A surface crowded with charged side chains poses a hard problem for a binder: each polar group it buries gives up water and needs a suitable partner in return. One such site lay on GDP-mannose pyrophosphatase from Gammaproteobacteria, where acidic, basic and hydrophobic residues mingled across helices, strands and loops. The binder was a nanobody of 123 residues. Every structure and every effect on binding described here was predicted by computation, and none was measured.

Target sequence: MKKKLTAADMHDPQVIAETPWFSMRKVGIDVAPGERRDFYSIHYPRPAVGIVAIQDEKVLLIRHYRYLIDKVVWAIPSGGVDEGEDPAVAALRELREETGWQAQRVEEIIRFNPSYGSSDQLFITWLATGLHWVGMDADQDEVMETGWFTFDEINQLIARGEMPDGLSLVPLLQLMAQRRSGSLTA

Starting nanobody: QVQLVESGGGLAKPGGSLRLSCVATGTIFRIGYMGWYRQAPGKDRELVAEIGTADNINYADSVKGRFTISRDDAKNAVYLQMSDLKSEDTAVYYCNIITTSRVYGRDRAYSYWGQGTRVTVSS

Co-folded model of the target and the binder:
Amino acid sequence: MKKKLTAADMHDPQVIAETPWFSMRKVGIDVAPGERRDFYSIHYPRPAVGIVAIQDEKVLLIRHYRYLIDKVVWAIPSGGVDEGEDPAVAALRELREETGWQAQRVEEIIRFNPSYGSSDQLFITWLATGLHWVGMDADQDEVMETGWFTFDEINQLIARGEMPDGLSLVPLLQLMAQRRSGSLTA
Amino acid sequence: QVQLVESGGGLAKPGGSLRLSCVATGTIFRIGYMGWYRQAPGKDRELVAEIGTADNINYADSVKGRFTISRDDAKNAVYLQMSDLKSEDTAVYYCNIITTSRVYGRDRAYSYWGQGTRVTVSS
Repeated sequence: MKKKLTAADMHDPQVIAETPWFSMRKVGIDVAPGERRDFYSIHYPRPAVGIVAIQDEKVLLIRHYRYLIDKVVWAIPSGGVDEGEDPAVAALRELREETGWQAQRVEEIIRFNPSYGSSDQLFITWLATGLHWVGMDADQDEVMETGWFTFDEINQLIARGEMPDGLSLVPLLQLMAQRRSGSLTA
Repeated sequence: QVQLVESGGGLAKPGGSLRLSCVATGTIFRIGYMGWYRQAPGKDRELVAEIGTADNINYADSVKGRFTISRDDAKNAVYLQMSDLKSEDTAVYYCNIITTSRVYGRDRAYSYWGQGTRVTVSS
């Protein structure tokens, strides 16, 4: 009979490969009495943030090239949290760096693990309001353009496969569900 | 609720120095980032320097090596030491402070701006 797994069933952790952003790891897991199997995972030391910036009933999106899927797509602004940085501050910083807009306020929408079967990556998404222009960073070159979209227009992007990004989809769909119930926060 | 008091601006000659100060007062739970922006006549506001809680410092290319940002968390203050001033540094300088809090189990951050302090560099 296989037992329920707990942290005590995990043995001999190894770092197989390491980068500045994540590491590939291997752990032996006791899946049954006398049976230990290797499990492989990706460890992320810090979360990533995504920002849904809303003004005048429109959402600010970026258009960028994603080489891993060889596509130009629309997405919310996003980025990693720096070491020692508060994720809410990271949200404000990434929004400014990628779009040139600073929000007066951010509030957490939802946090989630995008692929918890293989990684511990944590995404934290933020509603940003009170936007004002403060200028683009000189070295920003990953974002091809920005645009303001209504939620109806975003539904069209999704239907056409032009937003294949879970970090974008999860908070946007959550907010759309809240709008249908009449529950949006400022 | 949070108020920023900027000081230290004024007139300087090319090659001179000024030190800007910004002190935050009011109900402050935690300050995450502090920074200085500037706006010259007819131009967009631009980042000059910023400093985070883990000594994460960023400078605009035009001021690297000449300006130094620092913070004093005990005083809720941020400073900009400006050296080797140039006419291009003439602008209104604005303090920006980002605070964080937790409300109803959700994290929030707020951005505050000072009213600005004028720096004029002329021969």

Residues were numbered sequentially along each chain, without an antibody numbering scheme. All mutations were in the nanobody, and each design was built on and compared with the baseline, the best design up to that point.

## Design 1: T100H

T100, in CDR3, only grazed the target's D86 and V89. The predicted binding call for T100H was a loss. No reliable binding mode emerged, and the faint original contacts did not explain why histidine fared poorly.

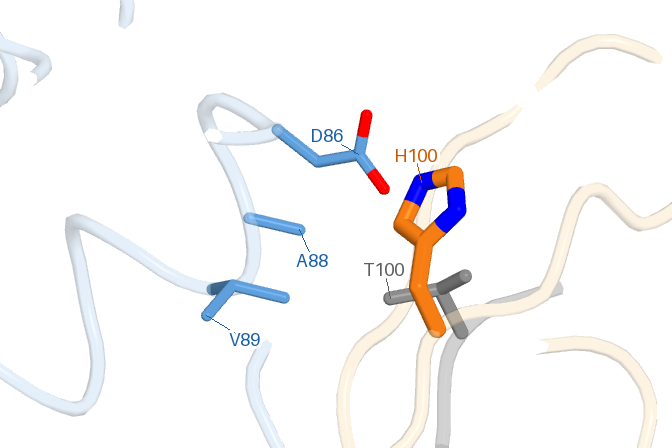
T100H beside the target's D86, A88 and V89, with the old side chain in gray, the new one in orange and target residues in blue. Each close-up shows one of several predicted models, with close polar atoms joined by dashes; the text counts only contacts that most of the models share.

## Design 2: Y33F/T53I

Y33 in CDR1 rested on the target's V89, and T53 in CDR2 hydrogen-bonded to the backbone of the target's G84. In the presence of Y33F/T53I, predicted binding appeared diminished. The complex could not be modelled with confidence. Isoleucine has no hydroxyl to offer a backbone, which may have contributed, but T53I was never tested alone.

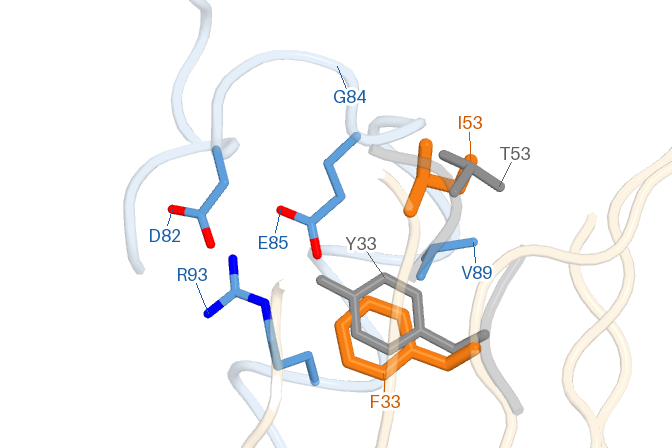
Y33F/T53I with the target's D82, G84, E85, V89 and R93.

## Design 3: A109W

A109 in CDR3 packed against the target's A88 and formed a backbone-to-backbone hydrogen bond with its V106. By prediction, A109W left the nanobody binding far less tightly. No dependable pose was found. With the two main chains so close, there was probably little room for an indole ring.

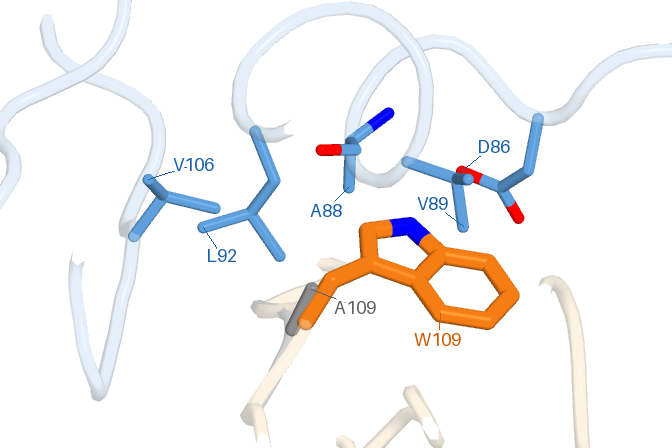
A109W laid onto the earlier design's pose, near the target's A88, V89, L92 and V106.

## Design 4: N96S

N96 in CDR3 hydrogen-bonded to the target's Q102. The computed call for N96S was essentially no change, and the baseline stood. The shorter serine scarcely reached Q102, but the nanobody's S111 gained a hydrogen bond to the backbone of the target's A103, perhaps offsetting the loss.

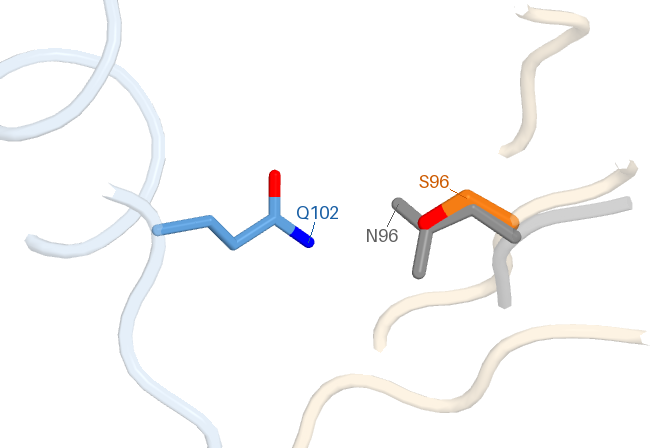
N96S beside the target's Q102.

## Design 5: Y33F

This mutation removed only the hydroxyl from Y33, which lay against V89 on a target helix. With Y33F present, modelled binding appeared weaker, and the nanobody's placement became uncertain. Y33F could thus have accounted for the loss in design 2 by itself. The contacts offered no explanation, since the hydroxyl had no identified hydrogen-bonding partner.

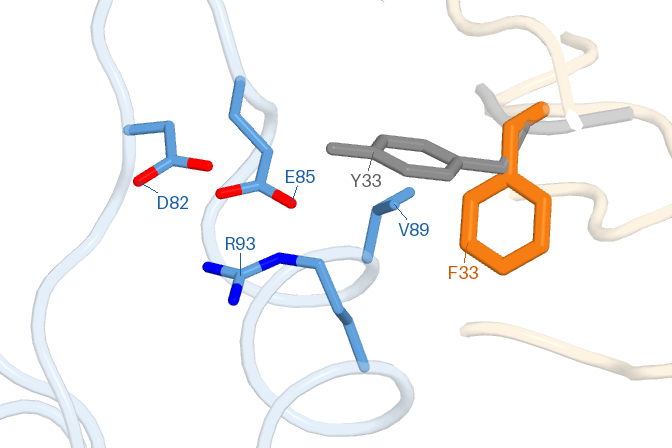
Y33F with the target's D82, E85, V89 and R93.

## Design 6: T100V/S111D

T100 lightly touched the target's D86 and V89. S111, also in CDR3, hydrogen-bonded to the target's Q102, packed on its Q104 and paired with the Q104 backbone. T100V/S111D was predicted to leave the nanobody binding less tightly. No trustworthy pose resulted. A carboxylate may have been costly to bury in the close polar setting of S111, although the valine could also have been responsible.

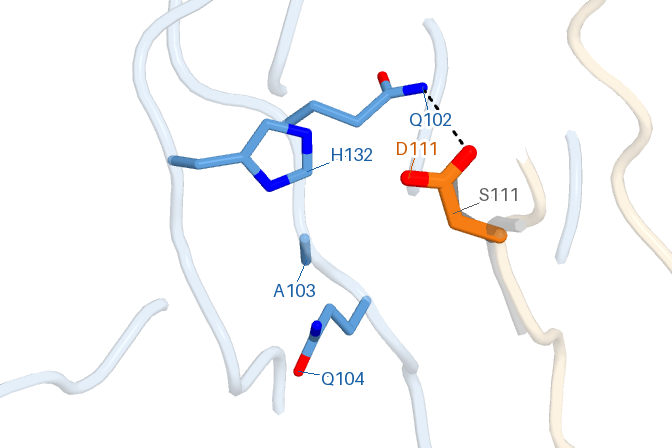
S111D among the target's Q102, A103, Q104 and H132.

## Design 7: R108Y

R108 in CDR3 packed on the target's E107 and formed a salt bridge with it, while also lying near the target's positively charged R105. The predicted call for R108Y was a gain, and this design became the baseline.

Y108 packed on both R105 and E107, while the nanobody's R106 lost its contact with E107. A neutral ring can lie along the aliphatic stems of oppositely charged residues without repelling either. That advantage apparently outweighed the salt bridge.

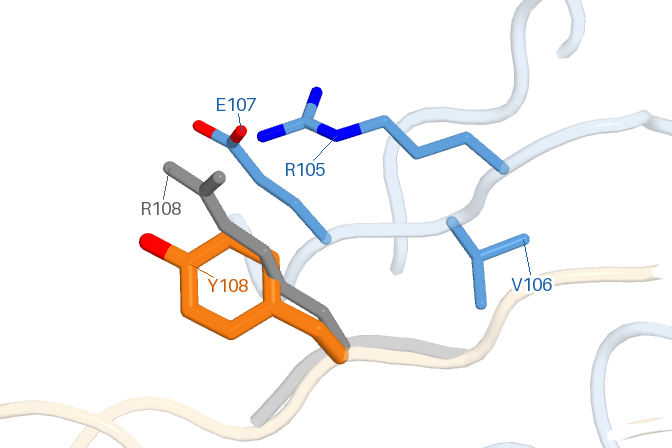
R108Y beside the target's R105, V106 and E107.

## Design 8: Y33M/Y110S

In the new baseline, Y33 only brushed the target's V89 and R96, and Y110 in CDR3 packed on its R105. In the presence of Y33M/Y110S, predicted binding appeared about the same, and neither mutation was kept. M33 settled against V89, whereas S110 made only slight contact with the target's Q104 and R105. Better packing at one position may have balanced poorer packing at the other.

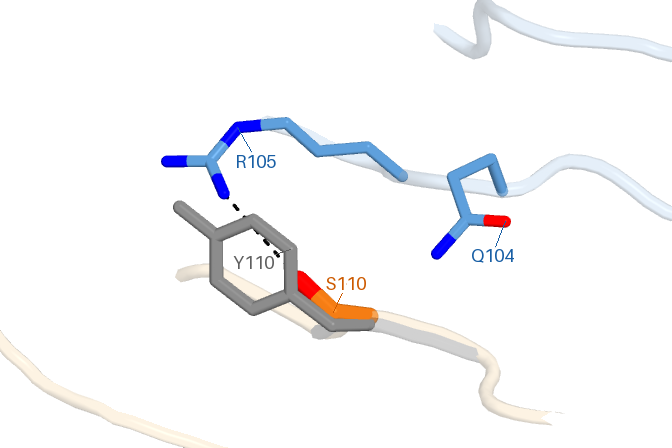
Y110S beside the target's Q104 and R105.

## Design 9: Y33F/A109P

Y33 made marginal contact with the target's V89 and R96, while A109 touched its A88 and paired with the backbone of its V106. According to the prediction, Y33F/A109P left the nanobody binding much more weakly. The model gave no credible pose. Proline lacks an amide hydrogen and constrains the chain, so it plausibly disrupted the backbone pairing, though Y33F had already been unfavorable alone.

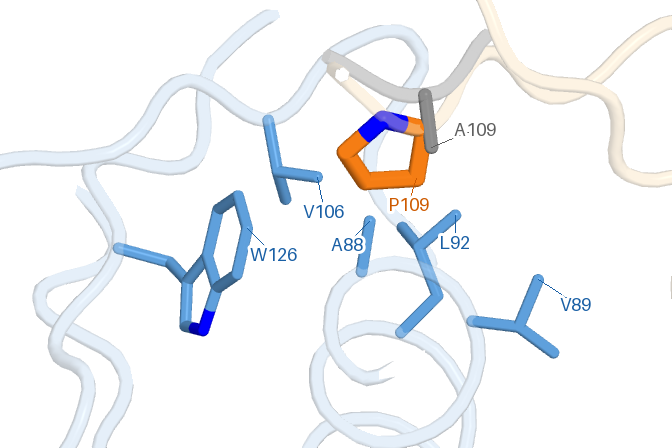
A109P laid onto the earlier design's pose, near the target's A88, L92, V106 and W126.

## Design 10: A109G

This mutation removed the methyl group that A109 placed against the target's A88, next to the backbone bond with its V106. The computed binding call for A109G was a gain, and it joined R108Y in the baseline.

G109 gave up the A88 contact and retained the hydrogen bond. The main chain therefore seemed to be what mattered here. Glycine may have relieved crowding or allowed a better backbone geometry, consistent with the results for tryptophan and proline.

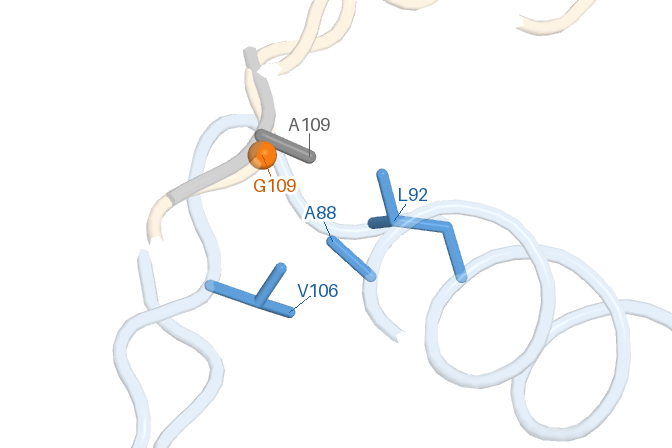
A109G near the target's A88, L92 and V106.

## Design 11: Y33L/Y110D

Y33 now packed on the target's V89, and Y110 on its R105. With Y33L/Y110D present, predicted binding appeared enhanced, and both mutations were carried forward.

L33 maintained the V89 contact, D110 formed a salt bridge with R105, and the nanobody's D61 came to rest against the target's D139. Leucine is a natural partner for valine, and aspartate complements arginine. The new ion pair was a plausible source of the gain, but the two contributions could not be separated.

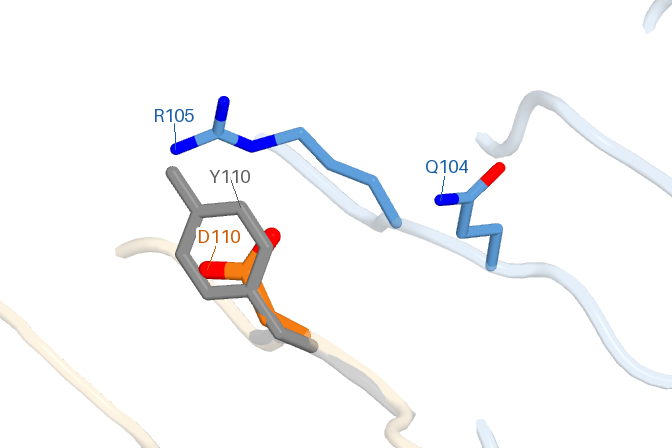
Y110D beside the target's Q104 and R105.

## Design 12: L33T/S111E

L33 lay against the target's V89, while S111 packed on its Q104 and paired with that residue's backbone. L33T/S111E was expected to leave the nanobody binding far less tightly. No well-defined complex emerged. Threonine offers less hydrophobic surface than leucine, and glutamate brings length and charge to a close contact. Both designs with an acid at position 111 had now lost ground, though each carried a second mutation.

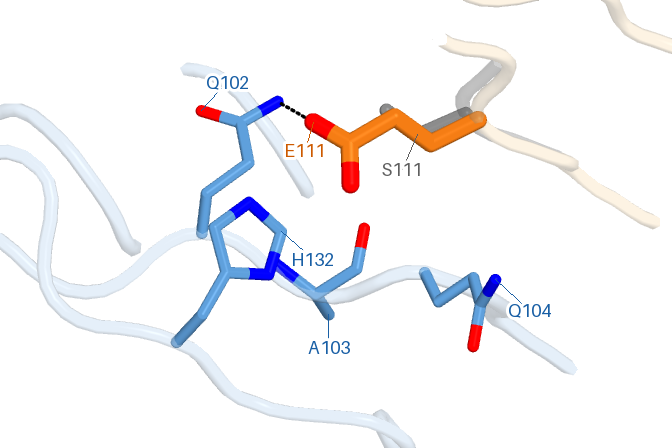
S111E among the target's Q102, A103, Q104 and H132.

## Design 13: T100Y/D107G

In this baseline, T100 touched and hydrogen-bonded to the target's D86. D107 in CDR3 formed a salt bridge with the target's R111, packed on its W126 and paired with the backbone of its E108, bringing two acids close together. The predicted call for T100Y/D107G was a gain, and the pair entered the baseline.

Y100 packed on both D86 and V89. G107 lost the R111 and W126 contacts but kept the backbone pairing, and its main chain made a further hydrogen bond to E108. The nanobody's D110 added packing on the target's R105, while its R30 lost a salt bridge to D86 and its D61 eased off the target's D139. Broader packing, relief of repulsion or both may have produced the gain.

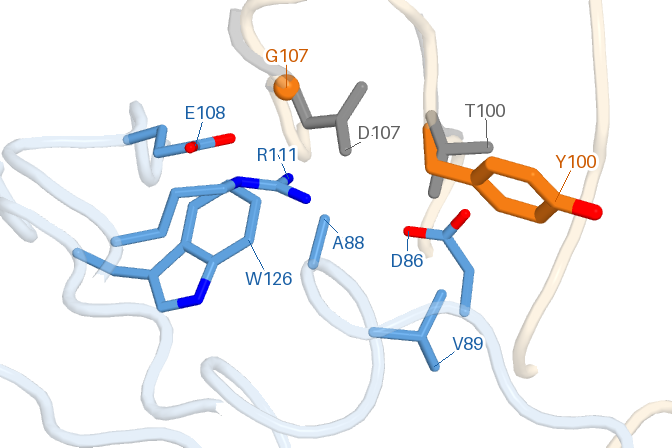
T100Y/D107G with the target's D86, V89, E108, R111 and W126.

## Design 14: G109Y

G109 met the target only through its backbone bond with V106. In the presence of G109Y, computed binding appeared greatly diminished.

Y109 kept that bond and packed on the target's A88 and W126, but the pose shifted. In the nanobody framework, Y37 lost its hydrogen bond to the target's R96 and its packing on V134. The nanobody's D44 lost its hydrogen bond to the target's W133 and moved against the like-charged D137. The ring seemed to have made room for itself at the expense of distant contacts.

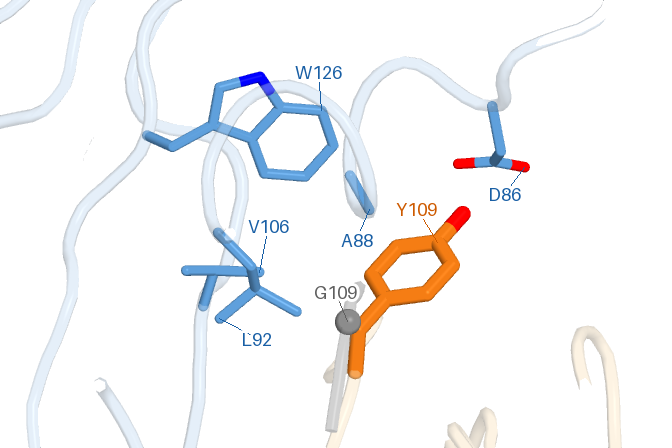
G109Y among the target's A88, L92, V106 and W126.

## Design 15: Y100T/R106V

Y100 covered the target's D86 and V89, while R106 in CDR3 packed on the target's E108 and hydrogen-bonded to its backbone. Y100T/R106V was predicted to leave the nanobody binding much less tightly. The pose could not be assigned reliably. Valine lacks arginine's reach and hydrogen-bond donors, and threonine covers less surface than tyrosine, so either mutation could have contributed.

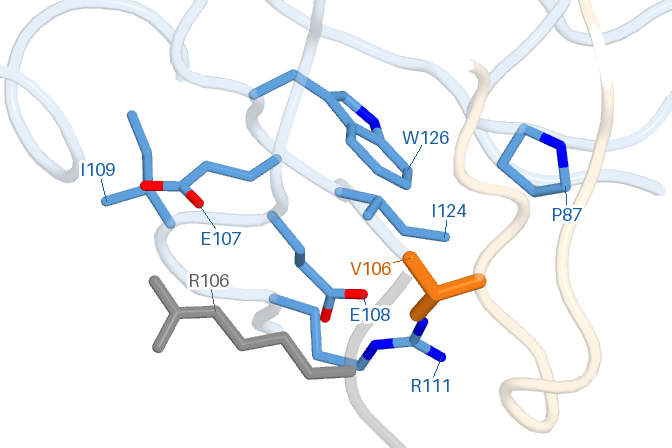
R106V laid onto the earlier design's pose, near the target's E107, E108, R111 and W126.

## Design 16: N96V/R106Q

N96 hydrogen-bonded to the target's Q102, and R106 to the backbone of its E108. The computed call for N96V/R106Q was a large loss. Again no convincing pose was obtained. Valine could offer Q102 no polar partner, and glutamine shortened and neutralized position 106. Since N96S had been tolerated and both designs lacking R106 fared badly, the arginine was the likelier explanation, although it was never changed alone.

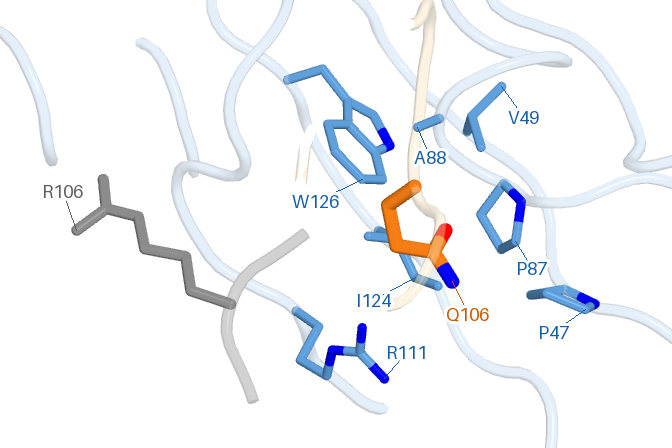
R106Q laid onto the earlier design's pose, near the target's P87, R111, I124 and W126.

## Design 17: G107D/D110E

G107 bonded through its main chain to the target's E108, and D110 packed on and formed a salt bridge with the target's R105. With G107D/D110E present, predicted binding appeared sharply diminished.

E110 preserved both interactions with R105. D107 touched the target's W126 but lay near E108, without the backbone bonds or its former salt bridge to R111. The nanobody's R30 regained the target's D86, while its Y100 slipped off V89. These changes pointed toward the acid at position 107, without clearing D110E.

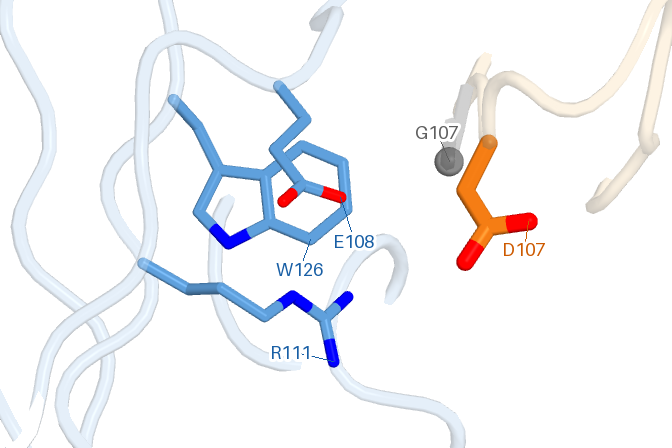
G107D beside the target's E108, R111 and W126.

## The resulting nanobody

The best overall was design 13, carrying Y33L/T100Y/D107G/R108Y/A109G/Y110D. It was predicted to bind far better than the starting nanobody, with a confidently modelled interface.

Final sequence: QVQLVESGGGLAKPGGSLRLSCVATGTIFRIGLMGWYRQAPGKDRELVAEIGTADNINYADSVKGRFTISRDDAKNAVYLQMSDLKSEDTAVYYCNIITYSRVYGRGYGDSYWGQGTRVTVSS

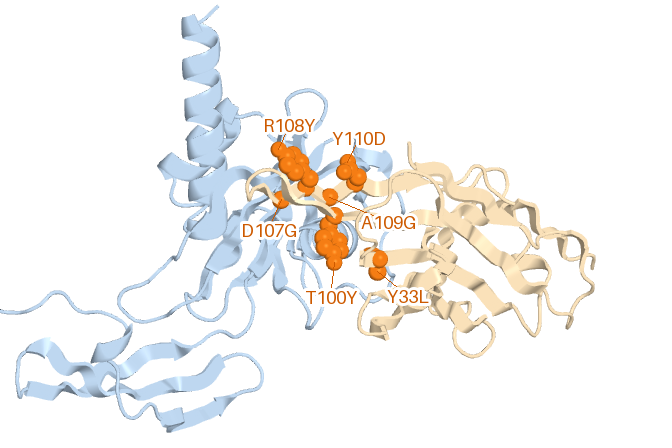
The whole final complex, with the target in pale blue, the nanobody in pale orange and side chains that differ from the start as orange spheres.

## What the site favored

The predictions favored a CDR3 that paired its main chain with a target strand, through nanobody positions 107, 109 and 111 against the target's E108, V106 and Q104. Glycine suited the first two and serine the third. Between them, tyrosine at 108 lay across the target's R105 and E107, and aspartate at 110 complemented R105. Arginine at 106 appeared worth keeping for its reach to E108.

On the target's helical face, the models favored hydrophobic cover for V89 and L92 from the nanobody's L33, I98 and Y100. The nanobody's Y37 and E50 engaged the target's R96, and its D44 and W113 met the target's H132 to V134 segment, although these four were never varied. Small polar residues at nanobody positions 53 and 96 faced the target's G84 backbone and Q102.

The predictions disfavored large rings at nanobody position 109, phenylalanine at 33 and histidine at 100. On the evidence of paired mutations, they also argued against proline at 109, acids at 107 and 111, and replacement of R106. Even a salt bridge appeared dispensable when its charged side chain sat beside a like charge on the target.